Side-chain swaps in a minibinder against a bacterial core-binding domain

A phenylalanine on a helix, just ahead of a loop rich in basic residues, was the landmark of this site on a bacterial core-binding (CB) domain-containing protein. The binder was a helical miniprotein of 71 residues.

Target sequence: MESGNATIEPKPQKLLDRVRSAIRLRHYSPRTEEAYVGWIRRFVFFHHKRHPTEMGDAEVRQFLSDLAEKQSVSASTQNQALNALVFLYREVLQLPLGKMEPFVRAKRPKNLPLC

Starting binder: SEEAEERRLRRILVRIVGERAIDLFEDLLDIGPDHGEEIVEEYFGYLPERQREILRRYARLYLRELRRRRQ

Predicted complex (target, then binder):
């Protein structure tokens, strides 16, 4: 037996590596992978670098509401963020978010004329 | 070597704050590699300065090794 296959010490995957592996297992595109990782980074930074295992429904709702209210993102952008965070919690962390009702949706124009 | 020093510092830190705290710290370093000092301050601000300095030194070595593996 050569070195290199010796069991020295297992090195568990880190969170972002687990996210990437879960995305690739499900055959999502590389663009989706980059987007999901990006949303996860933004979520963690929004909450002052708290680890996602220490956060939950309230933190996700706060972040999504901030996207709509303070950053004025489109509805499709907010949904992309939601999908990334739902994926993180359900598929990677296996920490269900409970009844995650949308709180603040991205705005759509009121009373605008048709173009 | 830097690798040996990294492992030595990790063992010291695990004795101070426990394996789980260091695992979470490493996840945060992967997520925000340019923010190591802020992570130490936010997550371990309750520790004495000497121990926070050990964390900062560990973070620099960890991130240097991480960059080499991922580049």
């Amino acid at each position: 037996m050569e070195s290199g296959n010796a069991t020295i010490e297992p090195k568990p995957q880190k969170l972002l590596d687990r996210v990437r592996s879960a995305i690739r297992l499900r055959h999502y595109s590389p663009r989706t992978e980059e987007a999901y990782v990006g949303w996860i980074r933004r979520f963690v930074f929004f909450h002052h670098k708290r680890h996602p295992t220490e956060m939950g429904d309230a933190e996700v709702r706060q972040f999504l509401s901030d996207l709509a209210e303070k950053q004025s993102v489109s509805a499709s952008t907010q949904n992309q963020a939601l999908n990334a965070l739902v994926f993180l919690y359900r598929e990677v962390l296996q920490l269900p978010l409970g009844k995650m009702e949308p709180f603040v949706r991205a705005k759509r124009p009121k009373n605008l004329p048709l173009c | 070597s830097e690798e040996a020093e990294e492992r030595r510092l990790r063992r010291i830190l695990v004795r101070i704050v426990g394996e789980r705290a260091i695992d979470l710290f490493e996840d945060l370093l992967d997520i925000g590699p340019d923010h190591g000092e802020e992570i130490v301050e936010e997550y371990f601000g309750y520790l004495p300065e000497r121990q926070r300095e050990i964390l900062r030194r560990y973070a620099r070595l960890y991130l240097r090794e991480l960059r080499r593996r991922r580049q």

Nothing was measured at the bench, so every structure and outcome here is a computed prediction. All swaps were in the binder, and each design was built from and compared with the best one so far, called the parent.

Design 1. I31V, E38D and I39V shortened three side chains. I31 on helix 2 had nestled against target L16, R41, V44 and F45, while E38 and I39 on helix 3 lay against target K49. The design ranked far worse, and no reliable complex emerged. Shorter side chains may have fallen short of their partners.

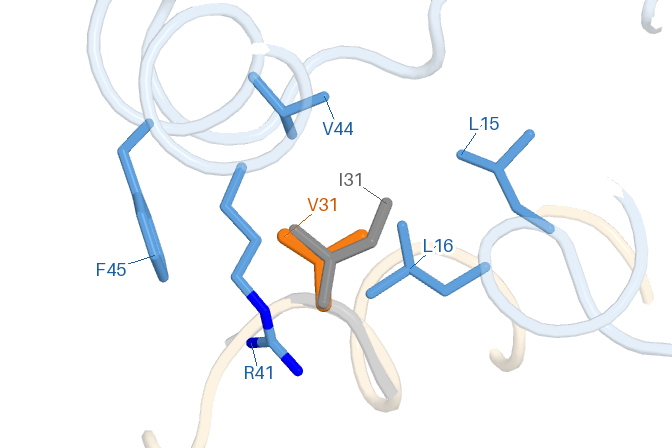
I31V beside target L16, R41, V44 and F45, with the old side chain gray, the new one orange and target residues blue. Each close-up shows one of several predicted models, with close polar atoms joined by dashes; the text follows the consensus of the predictions, so the two can differ.

Design 2. L28Q replaced a helix 2 leucine that rested on target K49 and H51. The predicted effect was negative. Glutamine hydrogen-bonded to the backbone of target K49, which apparently did not make up for the lost packing in this parent.

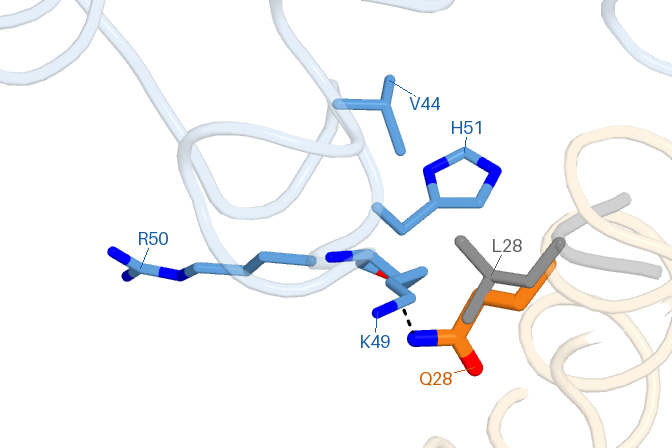
L28Q near target K49, R50 and H51.

Design 3. G32S changed a loop glycine that only grazed target R41 and F45. The predicted effect was strongly negative, leaving the binder's placement uncertain. A small polar group may have been a poor match for this largely nonpolar patch.

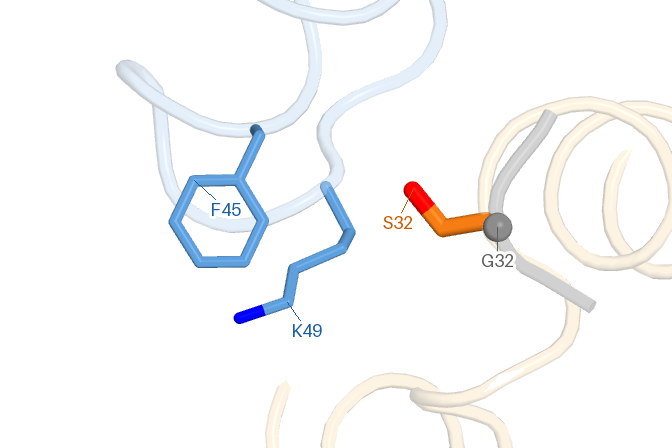
G32S with target F45 and K49.

Design 4. D23Q, D27W and I31Q all fell on helix 2. D23 had formed a salt bridge with target K14, D27 had hydrogen-bonded to target H51 and the target L15 backbone, and I31 had covered the patch around target V44. This ranked far worse, with no dependable binding mode. Tryptophan cannot accept hydrogen bonds as aspartate does, though either glutamine could also have hurt.

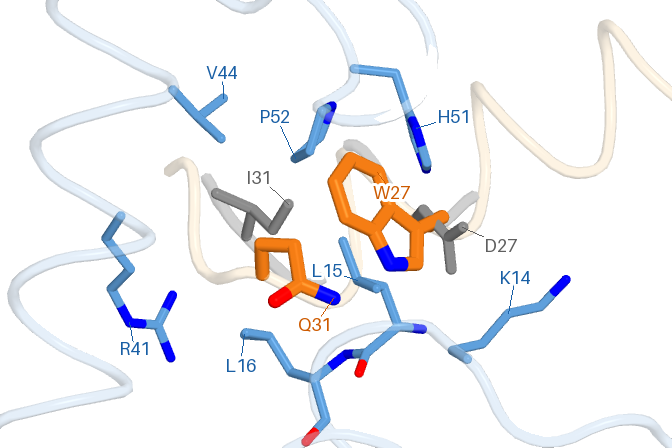
D27W and I31Q laid onto the parent's pose, near target L15, L16, R41, V44 and H51.

Design 5. L24F enlarged a helix 2 residue touching target H51, and E38D shortened one touching target K49. The pair ranked far worse and could not be placed with confidence. Crowding by the ring and lost reach at position 38 were both plausible causes.

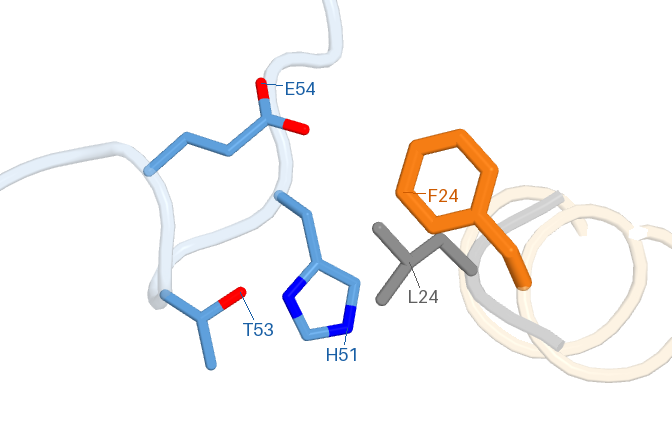
L24F beside target H51, T53 and E54.

Design 6. E26L, D30S and G32I came together. On helix 2, E26 and D30 had both leaned on target K14, E26 with a salt bridge, while G32 skimmed target R41 and F45. The predicted effect was large and negative. No trustworthy structure resulted, so removing acids near a lysine could not be separated from putting a beta-branched residue in the loop.

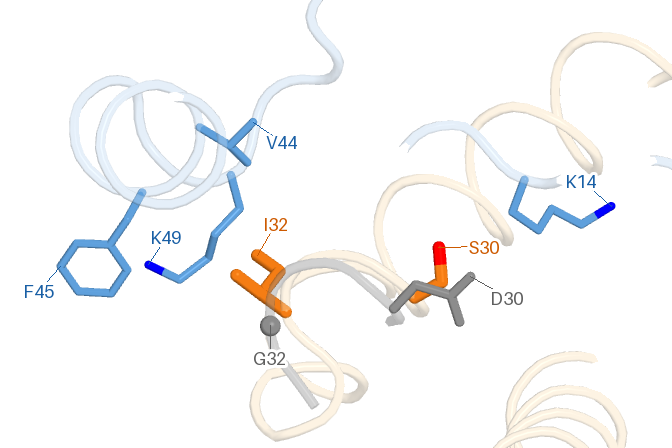
D30S and G32I with target K14, V44, F45 and K49.

Design 7. D23W and E26Q replaced the acids paired with target K14, and L28Y replaced the leucine against target K49 and H51. The design ranked far worse and had no settled position on the target. Lost charge pairing, added bulk or both may have been responsible.

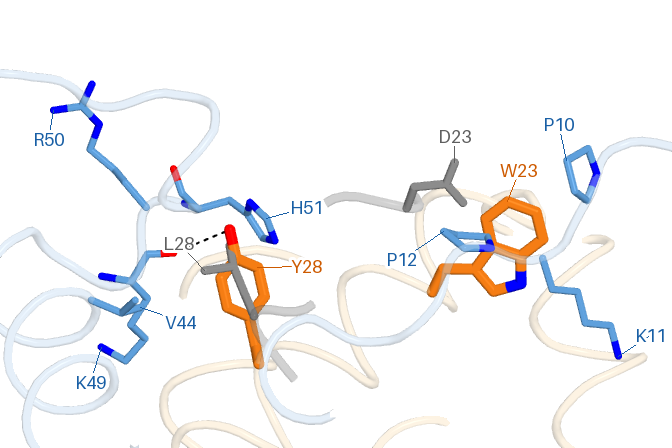
L28Y and D23W with target P10, K11, P12, K49 and H51.

Design 8. D23N neutralized an acid paired with target K14, and G32L replaced the glycine at the edge of target R41 and F45. The predicted effect was strongly positive, and this became the parent. L32 packed against target R41, V44, F45 and K49, taking over the F45 contact from binder I31, while N23 hardly reached target K14. Filling that patch with a nonpolar side chain was the likely gain, although neither swap was tested alone.

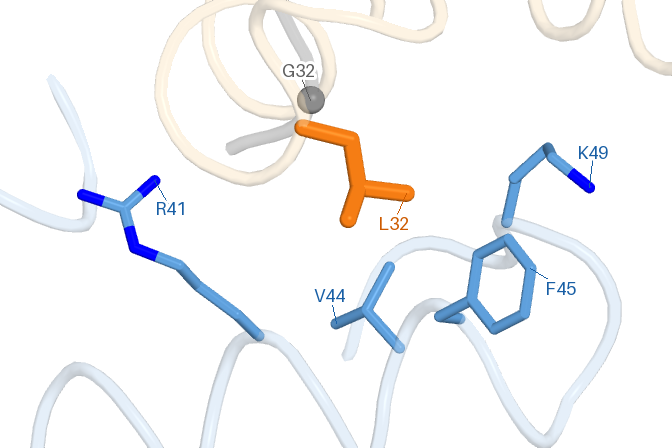
G32L among target R41, V44, F45 and K49.

Design 9. L24N and L28K replaced two leucines that lay against target H51. The ranking was essentially unchanged, and the parent stayed. N24 still touched target H51, while K28 lay along target R50 and H51 and hydrogen-bonded to the target K49 backbone. Binder Y43 moved from target E54 to H48 and K49. The gains and losses seemed to cancel.

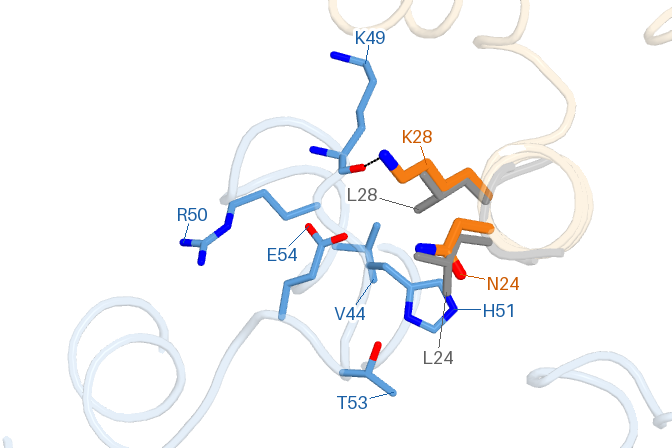
L28K and L24N near target K49, R50, H51 and E54.

Design 10. L28Q, H35T and Y43H were combined. L28 had touched target H51, loop residue H35 had touched target F45 and K49, and Y43 on helix 3 had hydrogen-bonded to target E54. The design ranked better, and all three swaps were carried forward. Q28 and H43 hydrogen-bonded to the backbone of target K49 and H48, respectively. H43 also rested on target R50, while T35 kept only target K49. Since L28Q alone had hurt earlier, its value may have depended on its neighbors, or another swap outweighed it.

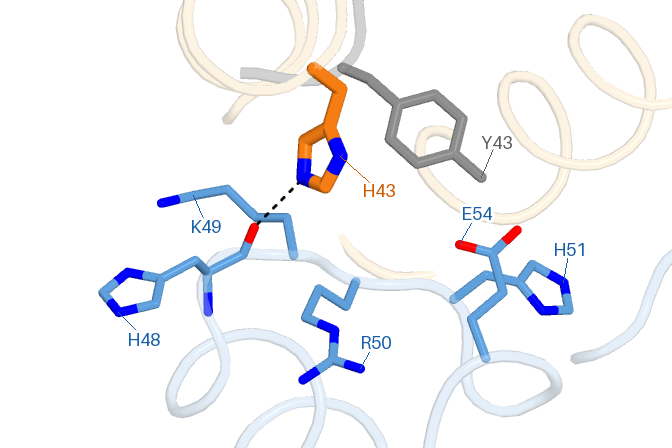
Y43H beside target H48, K49, R50 and E54.

Design 11. D27Y replaced the aspartate bonded to target L15 and H51, while E38D and I39F altered residues against target K49, where E38 had formed a salt bridge. The predicted effect was strongly negative, without a credible complex. As in design 4, an aromatic ring at 27 probably disrupted a snug polar contact, but the other swaps clouded the cause.

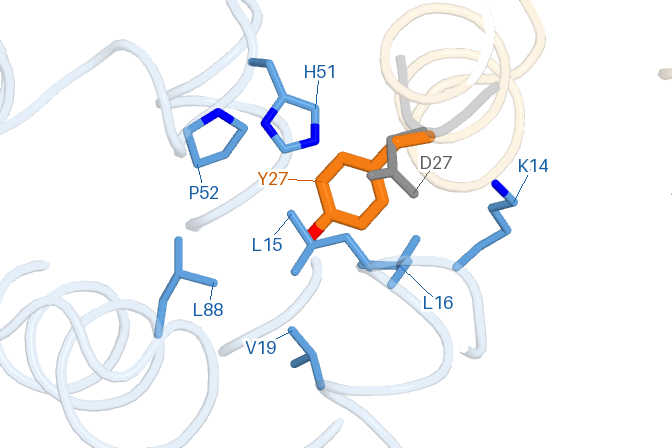
D27Y laid onto the parent's pose, near target K14, L15, H51 and P52.

Design 12. E42S removed a helix 3 glutamate that formed a salt bridge with target K49. It ranked worse. Serine made no lasting contact with the target, suggesting that the charge and reach of glutamate had been useful.

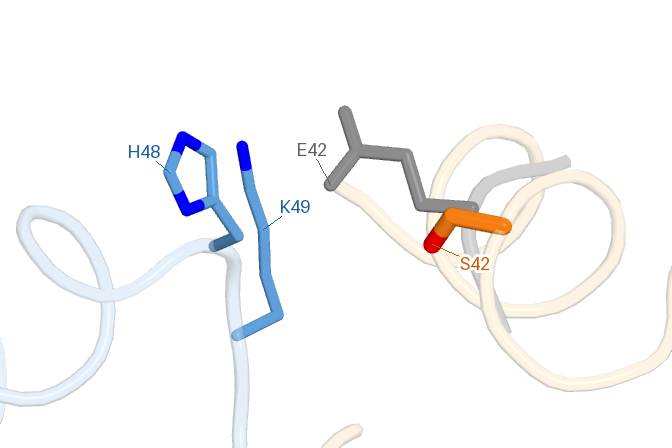
E42S with target H48 and K49.

Design 13. Q28D and E42T changed residues that held target K49 by its backbone and its charge, respectively. The design ranked far worse, and its docking was uncertain. Aspartate lacks glutamine's hydrogen-bond donor and threonine lacks a charge, so both holds may have gone.

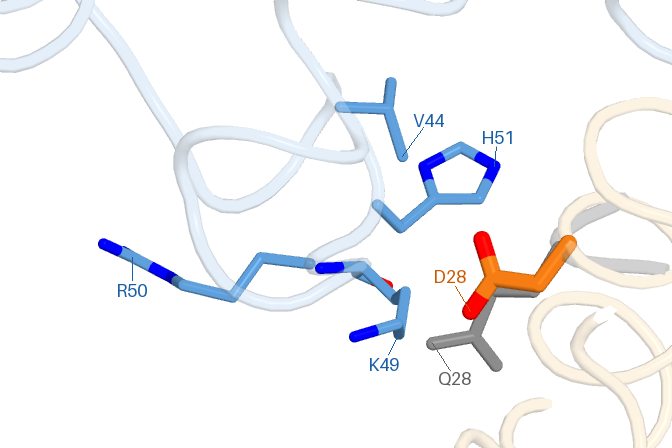
Q28D laid onto the parent's pose, near target K49, R50 and H51.

Design 14. E26L and E42L replaced glutamates, the first paired with target K11 and K14 and the second with target K49. The predicted effect was negative. L26 still touched target K14 and L42 met target H48, but nonpolar contact was apparently a poor trade for salt bridges.

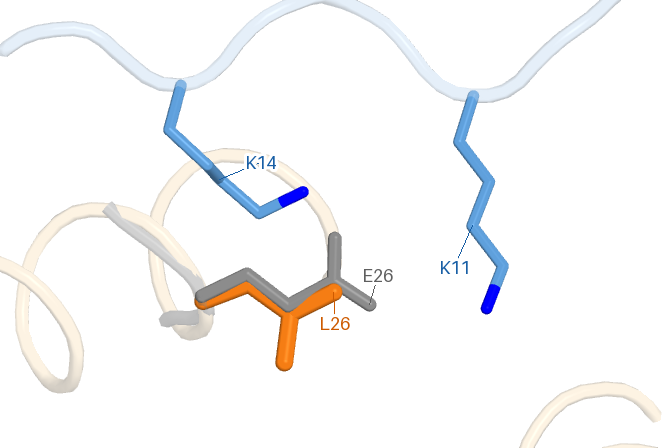
E26L with target K11 and K14.

Design 15. V14I, L24M and E42S were made together. V14 on helix 1 had no stable target contact, L24 touched target H51, and E42 paired with target K49. This ranked far worse. M24 reached target H51 and E54, I14 stayed off the target, and S42 merely brushed target H48. The drop exceeded that of E42S alone, and the contacts did not clearly explain why.

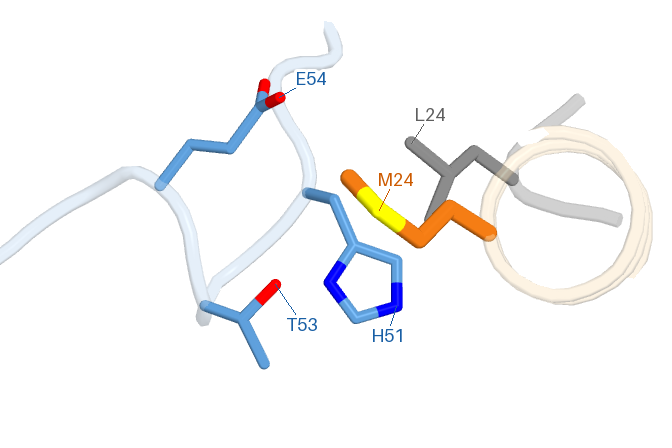
L24M beside target H51, T53 and E54.

Design 16. E26A and E38V removed an acid paired with target K11 and K14 and another paired with target K49. A large negative effect was predicted, with no well-defined complex. Losing charge complementarity at both ends of the site was a reasonable explanation.

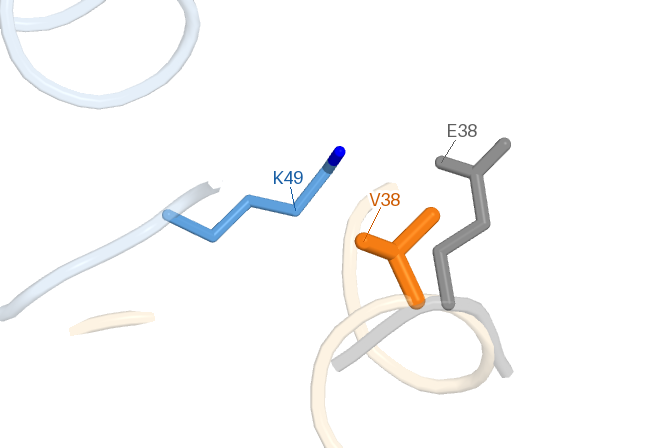
E38V laid onto the parent's pose, beside target K49.

Design 17. R20L replaced a helix 2 arginine that formed a salt bridge with target E54. This single swap ranked far worse and left the binding mode unresolved. The charge pair may have helped orient the binder, though an effect on its own fold was also possible.

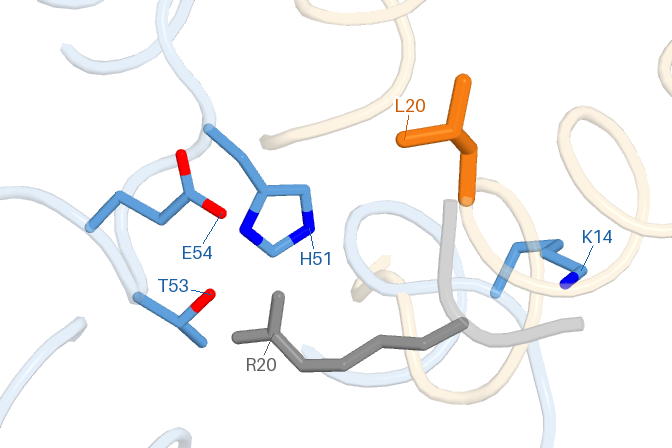
R20L laid onto the parent's pose, near target H51, T53 and E54.

Design 18. T35H restored the original loop histidine where threonine had touched only target K49. The predicted effect was positive, and the swap was kept. H35 lay against target F45 and K49. Binder I31 regained target L16 and binder D30 regained a backbone hydrogen bond to target R41, while L32 lost its contact with that arginine. The ring probably covered the phenylalanine better, which suggested that design 10 had improved despite H35T.

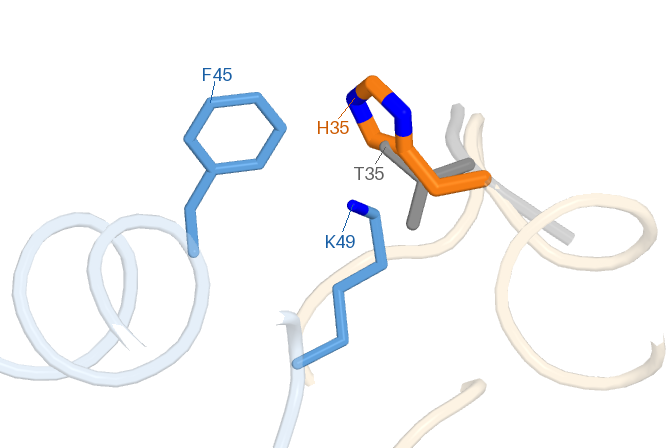
T35H with target F45 and K49.

Design 18 was the best overall. It carried D23N, L28Q, G32L and Y43H, ranked far better than the start, and had a confidently predicted interface.

Final binder: SEEAEERRLRRILVRIVGERAINLFEDQLDILPDHGEEIVEEHFGYLPERQREILRRYARLYLRELRRRRQ

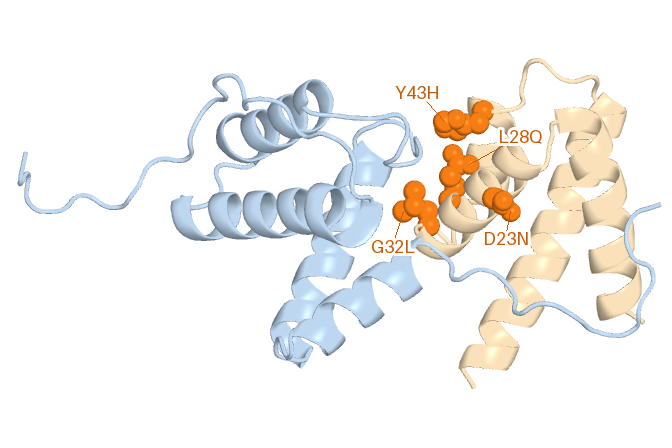
The whole final complex, with the target pale blue, the binder pale orange and side chains that differ from the start as orange spheres.

Taken together, the predictions favored a nonpolar center, with binder I31 and L32 covering target L16, R41, V44 and F45, and H35 alongside. Leucine at 32 accompanied the largest gain, whereas serine there was strongly disfavored, and histidine outranked threonine at 35. Around that center they favored hydrogen bonds to the target backbone: from D27 to target L15, and from Q28 and H43, as a pair, to target H48 and K49.

At the rim, the predictions favored long acidic side chains, with E26 facing target K14 and E38 and E42 facing target K49. They also favored keeping R20, although its salt bridge was not among the final contacts. They argued against stripping or shortening those acids and against aromatic bulk at binder positions 24, 27 and 28, with the caution that, apart from E42S, those warnings came from combined swaps.